Side-chain substitutions in a nanobody directed at the minor capsid protein of Ligilactobacillus saerimneri

The target was the minor capsid protein of Ligilactobacillus saerimneri, possibly a single domain of it. The site posed a mixed chemical problem. Two exposed aromatic residues, F75 on a helix and F105 in a loop, offered greasy surface, with L103, G104 and P106 beside F105. Around them lay polar and acidic groups: Q67, E68, N71, E79 and N82 on helices, and E101 on a strand. A binder therefore had to cover the aromatic patch without stranding polar groups or crowding negative charges together.

Target sequence: MDLADQIQDKINALDLGITVDQGYLTGKQATEVVLYSLPGGTVVEEDFAGNKTERYMFEVTMRSQDQELINRTLFKIAELINDPNFTLTSNDNSFYFTDIEMLGFPHVVSIDVEEFAVYSLDFAVTIDVMNNSKG

The binder was a nanobody of 115 residues, numbered here sequentially along the chain rather than by an antibody scheme.

Starting binder sequence: QVQLVESGGGLVQAGGSLRLSCAASGFTSDILAMAWYRQAPGKEREWVAAIFVSSGSTKYADSVKGRFTISRDNAKNTVYLQMNSLKPEDTAVYYCYVNSDRIYWGQGTQVTVSA

The predicted pose of the binder on its target:
Amino acid sequence: MDLADQIQDKINALDLGITVDQGYLTGKQATEVVLYSLPGGTVVEEDFAGNKTERYMFEVTMRSQDQELINRTLFKIAELINDPNFTLTSNDNSFYFTDIEMLGFPHVVSIDVEEFAVYSLDFAVTIDVMNNSKG
Amino acid sequence: QVQLVESGGGLVQAGGSLRLSCAASGFTSDILAMAWYRQAPGKEREWVAAIFVSSGSTKYADSVKGRFTISRDNAKNTVYLQMNSLKPEDTAVYYCYVNSDRIYWGQGTQVTVSA
């Protein structure tokens, strides 16, 4: 299922000045932005044919000493997520996009003594997954 | 100097209404968004409602959708939260949030909803 790839592509289509990678913050770069897919999506609904509505949680996490850069970057992503025309299209037909929901504005996770700040933007994506079992 | 001053909290019975306000002053950068968060005892601070300043677009947490309304007075840089049909579960300290050059928080106002 290419859901995370499609989210990443949408975010990287913004003019952010930095590339968002999938995974965890590594600390190997002075400024780093990652898209983290929380494990264990939730089945919200299932029909008689076995088609499911599923809800998946995501975090965009950014680390930098420049808090204004973090704030501007994550706010642009928040504006994308809240655009009423936002949509995702699977390249392998593994899902159909239903909804995206911001779970809060960007918030501070940590700031260390060297002034590296970590902020997170949390959101949920709801999709329909068709039952591929041929009956 | 940036200041956020919340007001309008208090004690109210279930089914009642309150209107919170947050007056924002001292900003030298554009305000991008204003929001309300809340924190009940023993719980994490949670998002309640938000308004994007440029578009005027509003968003709500599912738990308050249809009962709470966020609005903004552009001339005064003041954000409001109209809280209707209040429930004991809405009891919390409510915090003003402003996104500008960085994130700013108010000191909070207590809302207590009695059964």

In the starting model, the binder's CDR1 residues L32, A33 and A35 lay against F75 and F105, and its CDR2 residues A50 and F52 covered F105 and its surroundings. In CDR3, Y97 and N99 combined packing or hydrogen bonding near F105 and N71, while I103 met Y119. The structures and the binding effects reported below are all computed estimates, and experiments would be needed to confirm them. Each round was compared with the running best, which at first was the starting design.

The first round made a single substitution, F to I at position 52 in CDR2. F52 had packed against F75, A78, E79, N82 and F105 of the target, the broadest contact in the binder. Once I52 was adopted, the binder was predicted to bind the target more loosely, and the starting design was kept. The model gave no placement of the variant reliable enough to read contacts from. The smaller, non-aromatic side chain probably covered less of this surface when its neighbor was A50.

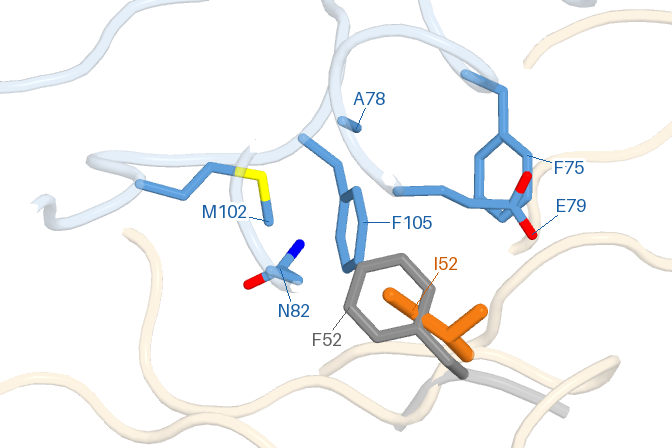
Close-up of F to I at position 52, with the old side chain in gray, the new one in orange and target residues F75, A78, E79, N82, M102 and F105 in blue. Dashes in these pictures mark polar contacts in a single prediction; only those that persist from model to model count as bonds in the text.

The next round paired F to N at position 52 with I to V at position 103 in CDR3. F52 held the broad contact just described, and I103 packed on the target's Y119. Note: the pair was expected to weaken the complex with the target, so the running best did not change. No dependable new contacts were available. Placing a polar asparagine where a large aromatic ring had met F75 and F105 was a plausible cause, but the two effects could not be separated.

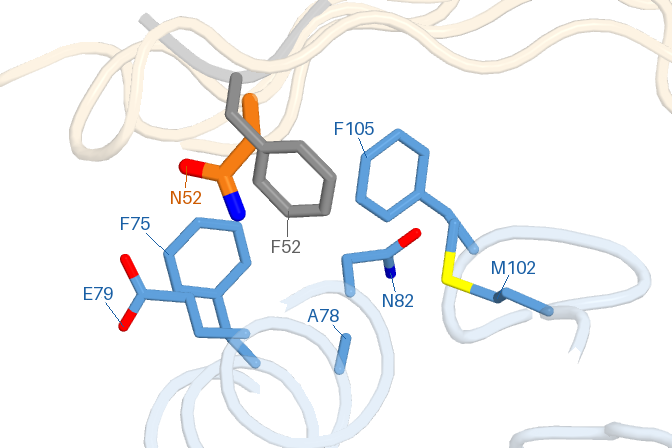
Close-up of F to N at position 52, laid onto the earlier design's pose, with target residues F75, A78, E79, N82, M102 and F105.

K to T at position 59, at the edge of CDR2, was tried alone. K59 had packed on N82 of the target. Per the model, this substitution probably left recognition of the target intact, and the running best was retained. T59 still packed on N82 and added a hydrogen bond to it. In CDR3, the hydrogen bonds from N99 and from the backbone of S100 to N71 disappeared, while the backbone of D101 gained one to the same residue. These gains and losses may roughly have cancelled.

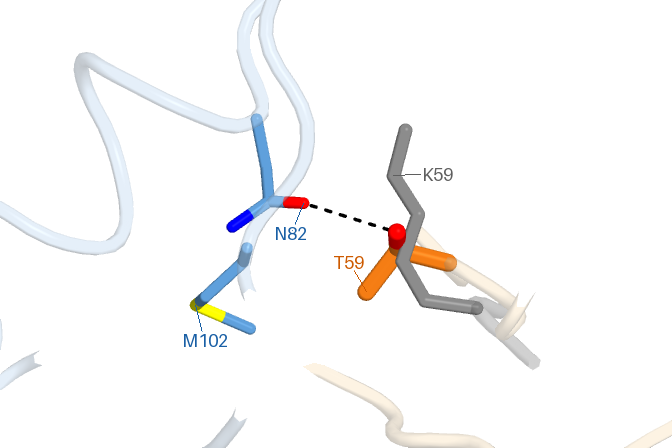
Close-up of K to T at position 59, with target residues N82 and M102.

A50 in CDR2 and R102 in CDR3 were then changed together, A to V and R to F. A50 had packed on F105, whereas R102 made only marginal contact with N71. With both substitutions in place, the target was predicted to be engaged worse than by the running best, which stood. The variant's pose was too uncertain to show new contacts. Both replacements were hydrophobic and larger than alanine or uncharged, unlike arginine, but nothing in the model showed which one did the harm.

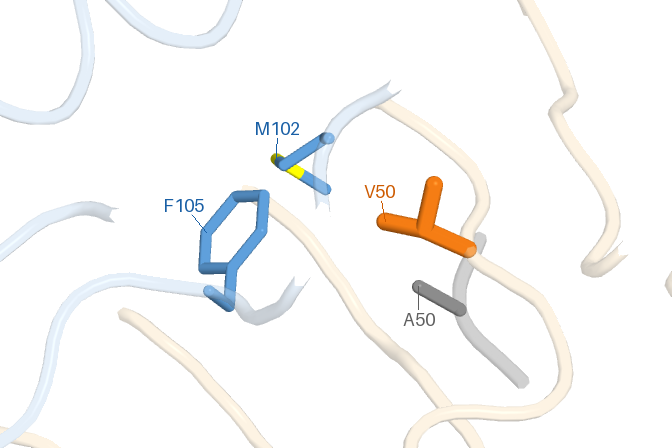
Close-up of A to V at position 50, with target residues M102 and F105.

Position 101 in CDR3 was changed by itself, D to W. D101 had packed on E68, an acidic residue of the target helix. Once W101 was adopted, the binder was predicted to bind the target more loosely, and the design was not carried forward. No trustworthy contacts were obtained for W101. The change removed a negative charge close to E68, which might have been expected to help, so the bulk of the indole was the likelier problem.

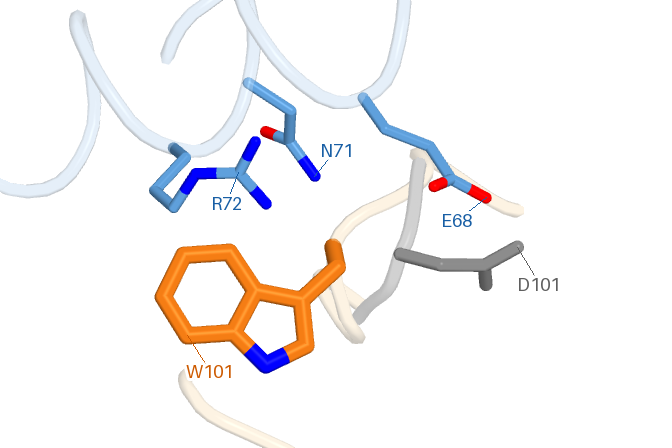
Close-up of D to W at position 101, with target residues E68, N71 and R72.

The following round combined F to R at position 52 with N to D at position 99 in CDR3. F52 covered the aromatic patch and its polar rim, and N99 made a hydrogen bond to N71 of the target. Note: the double substitution was expected to weaken the complex with the target, and the running best was again kept. The model did not settle on a clear arrangement. Placing a charged arginine against F75 and F105 may have been costly, although the change at N99 could have contributed.

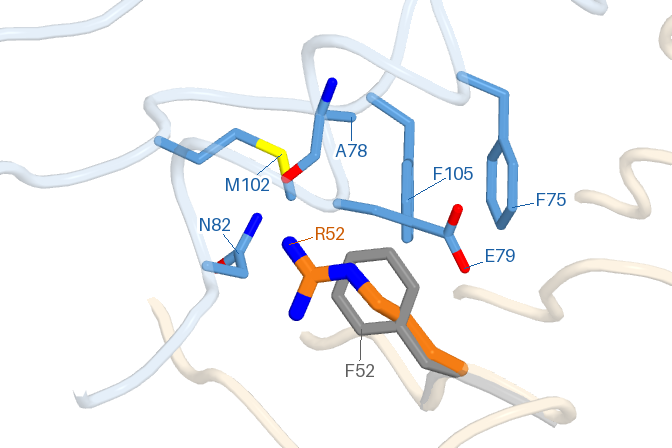
Close-up of F to R at position 52, laid onto the earlier design's pose, with target residues F75, A78, E79, N82, M102 and F105.

A to K at position 50 was next combined with Y to M at position 97 in CDR3. A50 packed on F105; Y97 did the same and also made a side-chain hydrogen bond to the backbone of P106. Per the model, the pair probably impaired recognition of the target, leaving the running best in place. Replacement contacts could not be read with confidence. Methionine cannot supply the hydrogen bond that tyrosine made, which may explain part of the loss, though K50 was not ruled out.

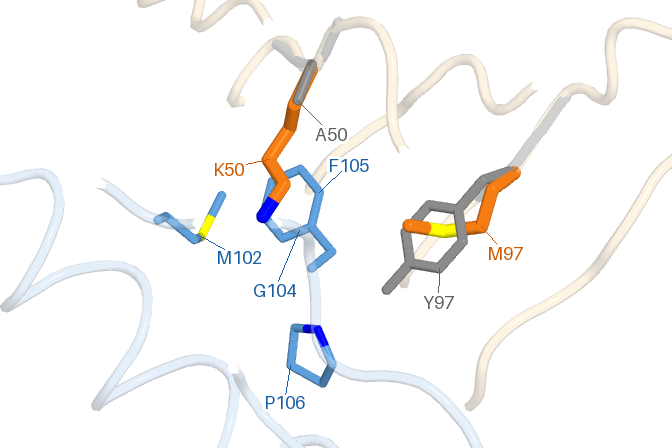
Close-up of A to K at position 50 and Y to M at position 97, laid onto the earlier design's pose, with target residues M102, G104, F105 and P106.

R to M at position 102 was then tested alone. R102 had made little more than glancing contact with N71. With M102 in place, the target was predicted to be engaged far better than by the running best, and this design replaced it. The binder's M102 packed on Q67, and the backbone of D101 gained a hydrogen bond to N71, although the D101 side chain now sat near the like charge of E68. An uncharged, flexible side chain probably suited this spot, but these modest contacts did not fully explain so large a gain.

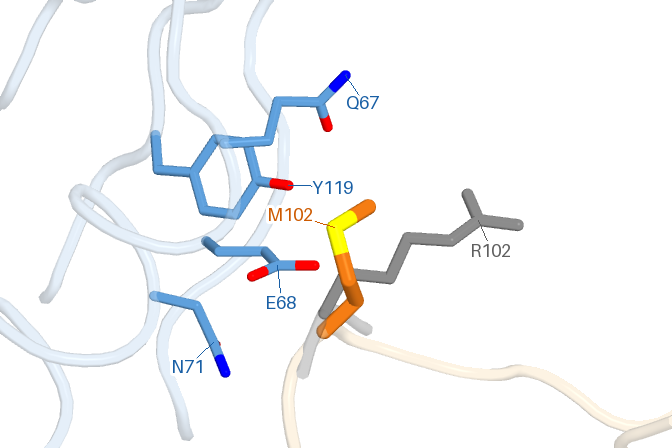
Close-up of R to M at position 102, with target residues Q67, E68, N71 and Y119.

On this new background, N at position 99 was changed to F. N99 made a hydrogen bond to N71 and packed on F75. Once F99 was adopted, the binder was predicted to bind the target far more loosely, so the M102 design remained the running best. The variant lacked a reliable pose. Phenylalanine could not keep the side-chain hydrogen bond to N71, but that alone did not account for the size of the drop.

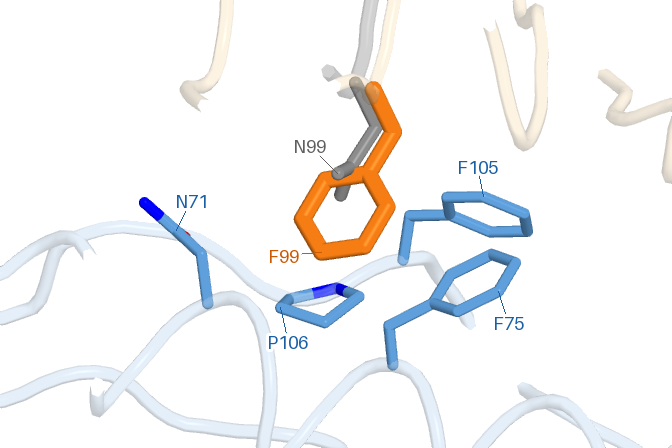
Close-up of N to F at position 99, with target residues N71, F75, F105 and P106.

Two neighbors in CDR2 were exchanged together, A to Y at position 50 and F to I at position 52. A50 packed on F105, while F52 lay against F75, E79, N82, M102 and F105 of the target. Note: the pair was expected to strengthen the complex with the target, and it became the running best. Y50 made a hydrogen bond to N82 and packed on N82, M102 and F105, while I52 kept contact with N82 and F105. W47 gained packing on L103, and K59 lost its contact with N82. The aromatic role had apparently passed from position 52 to position 50, with the smaller I52 leaving room beside it.

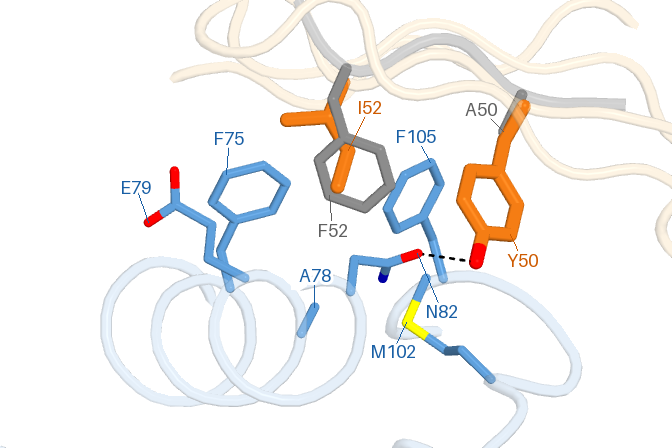
Close-up of F to I at position 52 and A to Y at position 50, with target residues F75, A78, E79, N82, M102 and F105.

An aromatic residue was then returned to position 52, I to Y, with Y50 still present. I52 had packed on N82 and F105. With Y52 in place, the target was predicted to be engaged far worse than by the running best, which was kept. No confident contacts emerged for Y52. Two large tyrosines so close together may have crowded this part of the interface.

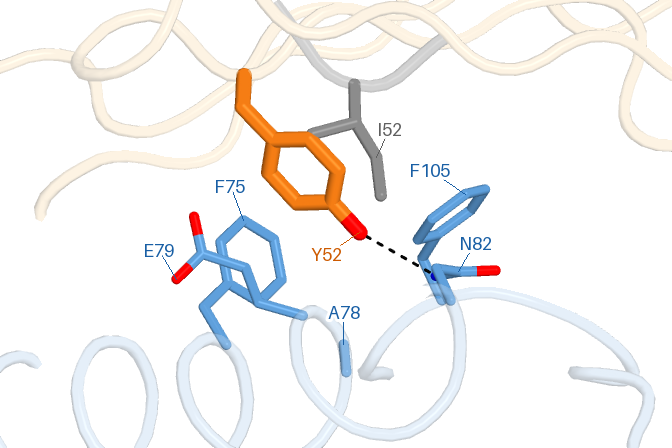
Close-up of I to Y at position 52, with target residues F75, A78, E79, N82 and F105.

CDR3 was altered at two positions, Y to D at 97 and I to S at 103. Y97 packed on F105 and made its side-chain hydrogen bond to the backbone of P106, while I103 packed on P106, H107 and Y119. Per the model, this pair probably impaired recognition of the target severely, and it was set aside. The new side chains could not be placed with confidence. Both changes replaced larger side chains with small polar or charged ones, which probably gave up hydrophobic contact, but their shares of the loss remained unknown.

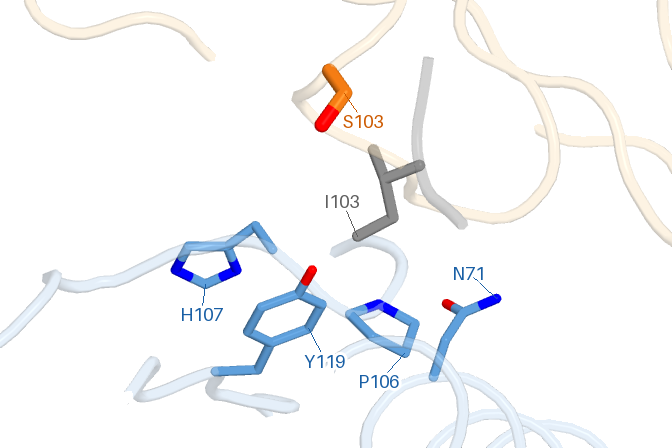
Close-up of I to S at position 103, laid onto the earlier design's pose, with target residues N71, P106, H107 and Y119.

The next pair was Y to I at position 50 and Y to V at position 97. Y50 supplied the hydrogen bond to N82 and packing on N82, M102 and F105; Y97 contacted F105 and the backbone of P106. Once both were adopted, the binder was predicted to bind the target far more loosely, and the running best was unchanged. The modelled pose was again too uncertain to interpret. Neither aliphatic side chain could make the hydrogen bonds of the tyrosine it replaced, a likely shared cause.

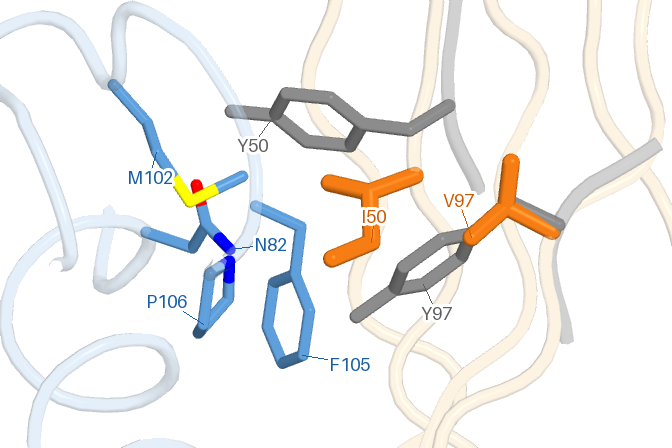
Close-up of Y to I at position 50 and Y to V at position 97, with target residues N82, M102, F105 and P106.

N to F at position 99 was now revisited, with Y50 and I52 in the background. N99 still made its hydrogen bond to N71 and packed on F75. Note: this time the substitution was expected to strengthen the complex with the target, and it was carried forward. F99 packed on N71, F75, F105 and P106. Y50 gained contact with G104, I52 with F75 and D101 with E68, while A33 lost F75 and A35 lost F105. The wider aromatic contact probably outweighed the lost hydrogen bond, and the altered CDR2 may have made it possible.

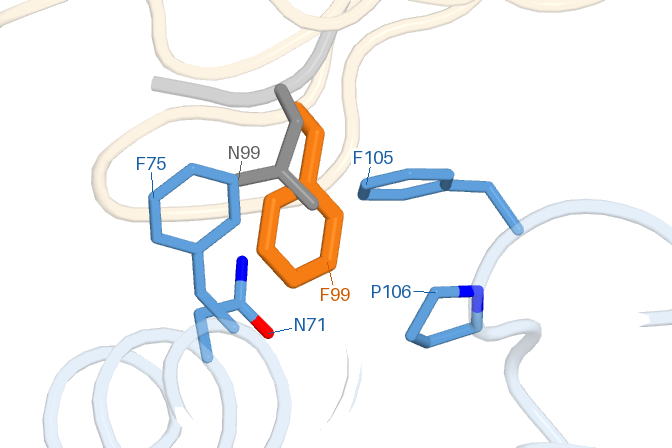
Close-up of N to F at position 99, with target residues N71, F75, F105 and P106.

Another round joined L to M at position 32 in CDR1 with F to Y at position 99. L32 packed on F75, and F99 on N71, F75, F105 and P106. With both in place, the target was predicted to be engaged better than by the running best, which this design replaced. M32 touched N71 as well as F75. Y99 kept all the packing of F99 and added a side-chain hydrogen bond to the backbone of N71. That added polar contact was a plausible source of the gain, but M32 may have shared in it.

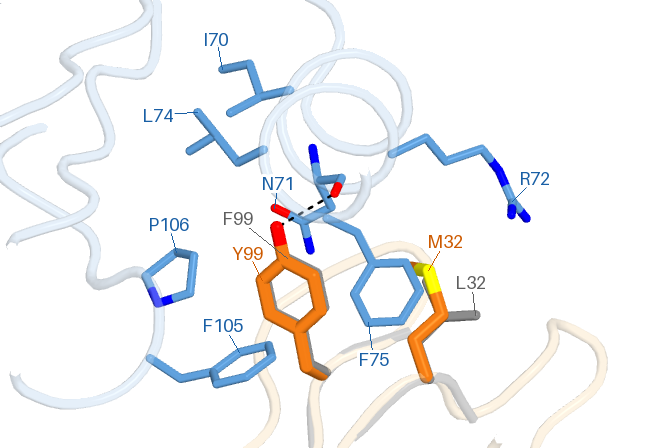
Close-up of F to Y at position 99 and L to M at position 32, with target residues I70, N71, R72, L74, F75, F105 and P106.

This last design, carrying M32, Y50, I52, Y99 and M102, was the overall best and was predicted to bind far better than the starting design.

Final binder sequence: QVQLVESGGGLVQAGGSLRLSCAASGFTSDIMAMAWYRQAPGKEREWVAYIIVSSGSTKYADSVKGRFTISRDNAKNTVYLQMNSLKPEDTAVYYCYVYSDMIYWGQGTQVTVSA

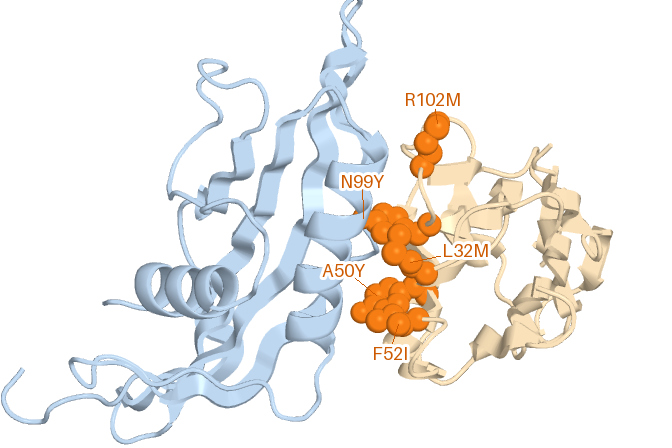
The whole final complex, with the target in pale blue, the binder in pale orange and the side chains that differ from the start shown as orange spheres.

Taken together, the predictions favored a binder that surrounded F105 and F75 with aromatic and compact hydrophobic side chains while meeting N71, N82 and the backbone of P106 with hydrogen bonds. Positions 50 and 52 behaved as a unit: F52 served beside A50, and I52 served beside Y50, but I52 beside A50 and Y52 beside Y50 both lost. Asparagine and arginine at 52 also appeared only in losing designs, each with a companion change. Position 99 favored a large aromatic residue only after CDR2 had been rebuilt, and tyrosine there could pair packing with a hydrogen bond.

Y97 was best left alone, since methionine, aspartate and valine all accompanied losses, though never in isolation. The same caution applied to I103, where valine and serine fared poorly in company. Position 102 favored methionine over arginine, the clearest single gain; phenylalanine there was tried only alongside another change. Position 101 did not tolerate tryptophan, position 59 accepted lysine or threonine equally, and methionine at 32 was compatible with the best design without being proven helpful. The predictions thus advised against polar or charged replacements over the aromatic patch, against crowding large rings at neighboring positions, and against judging a substitution apart from its surroundings.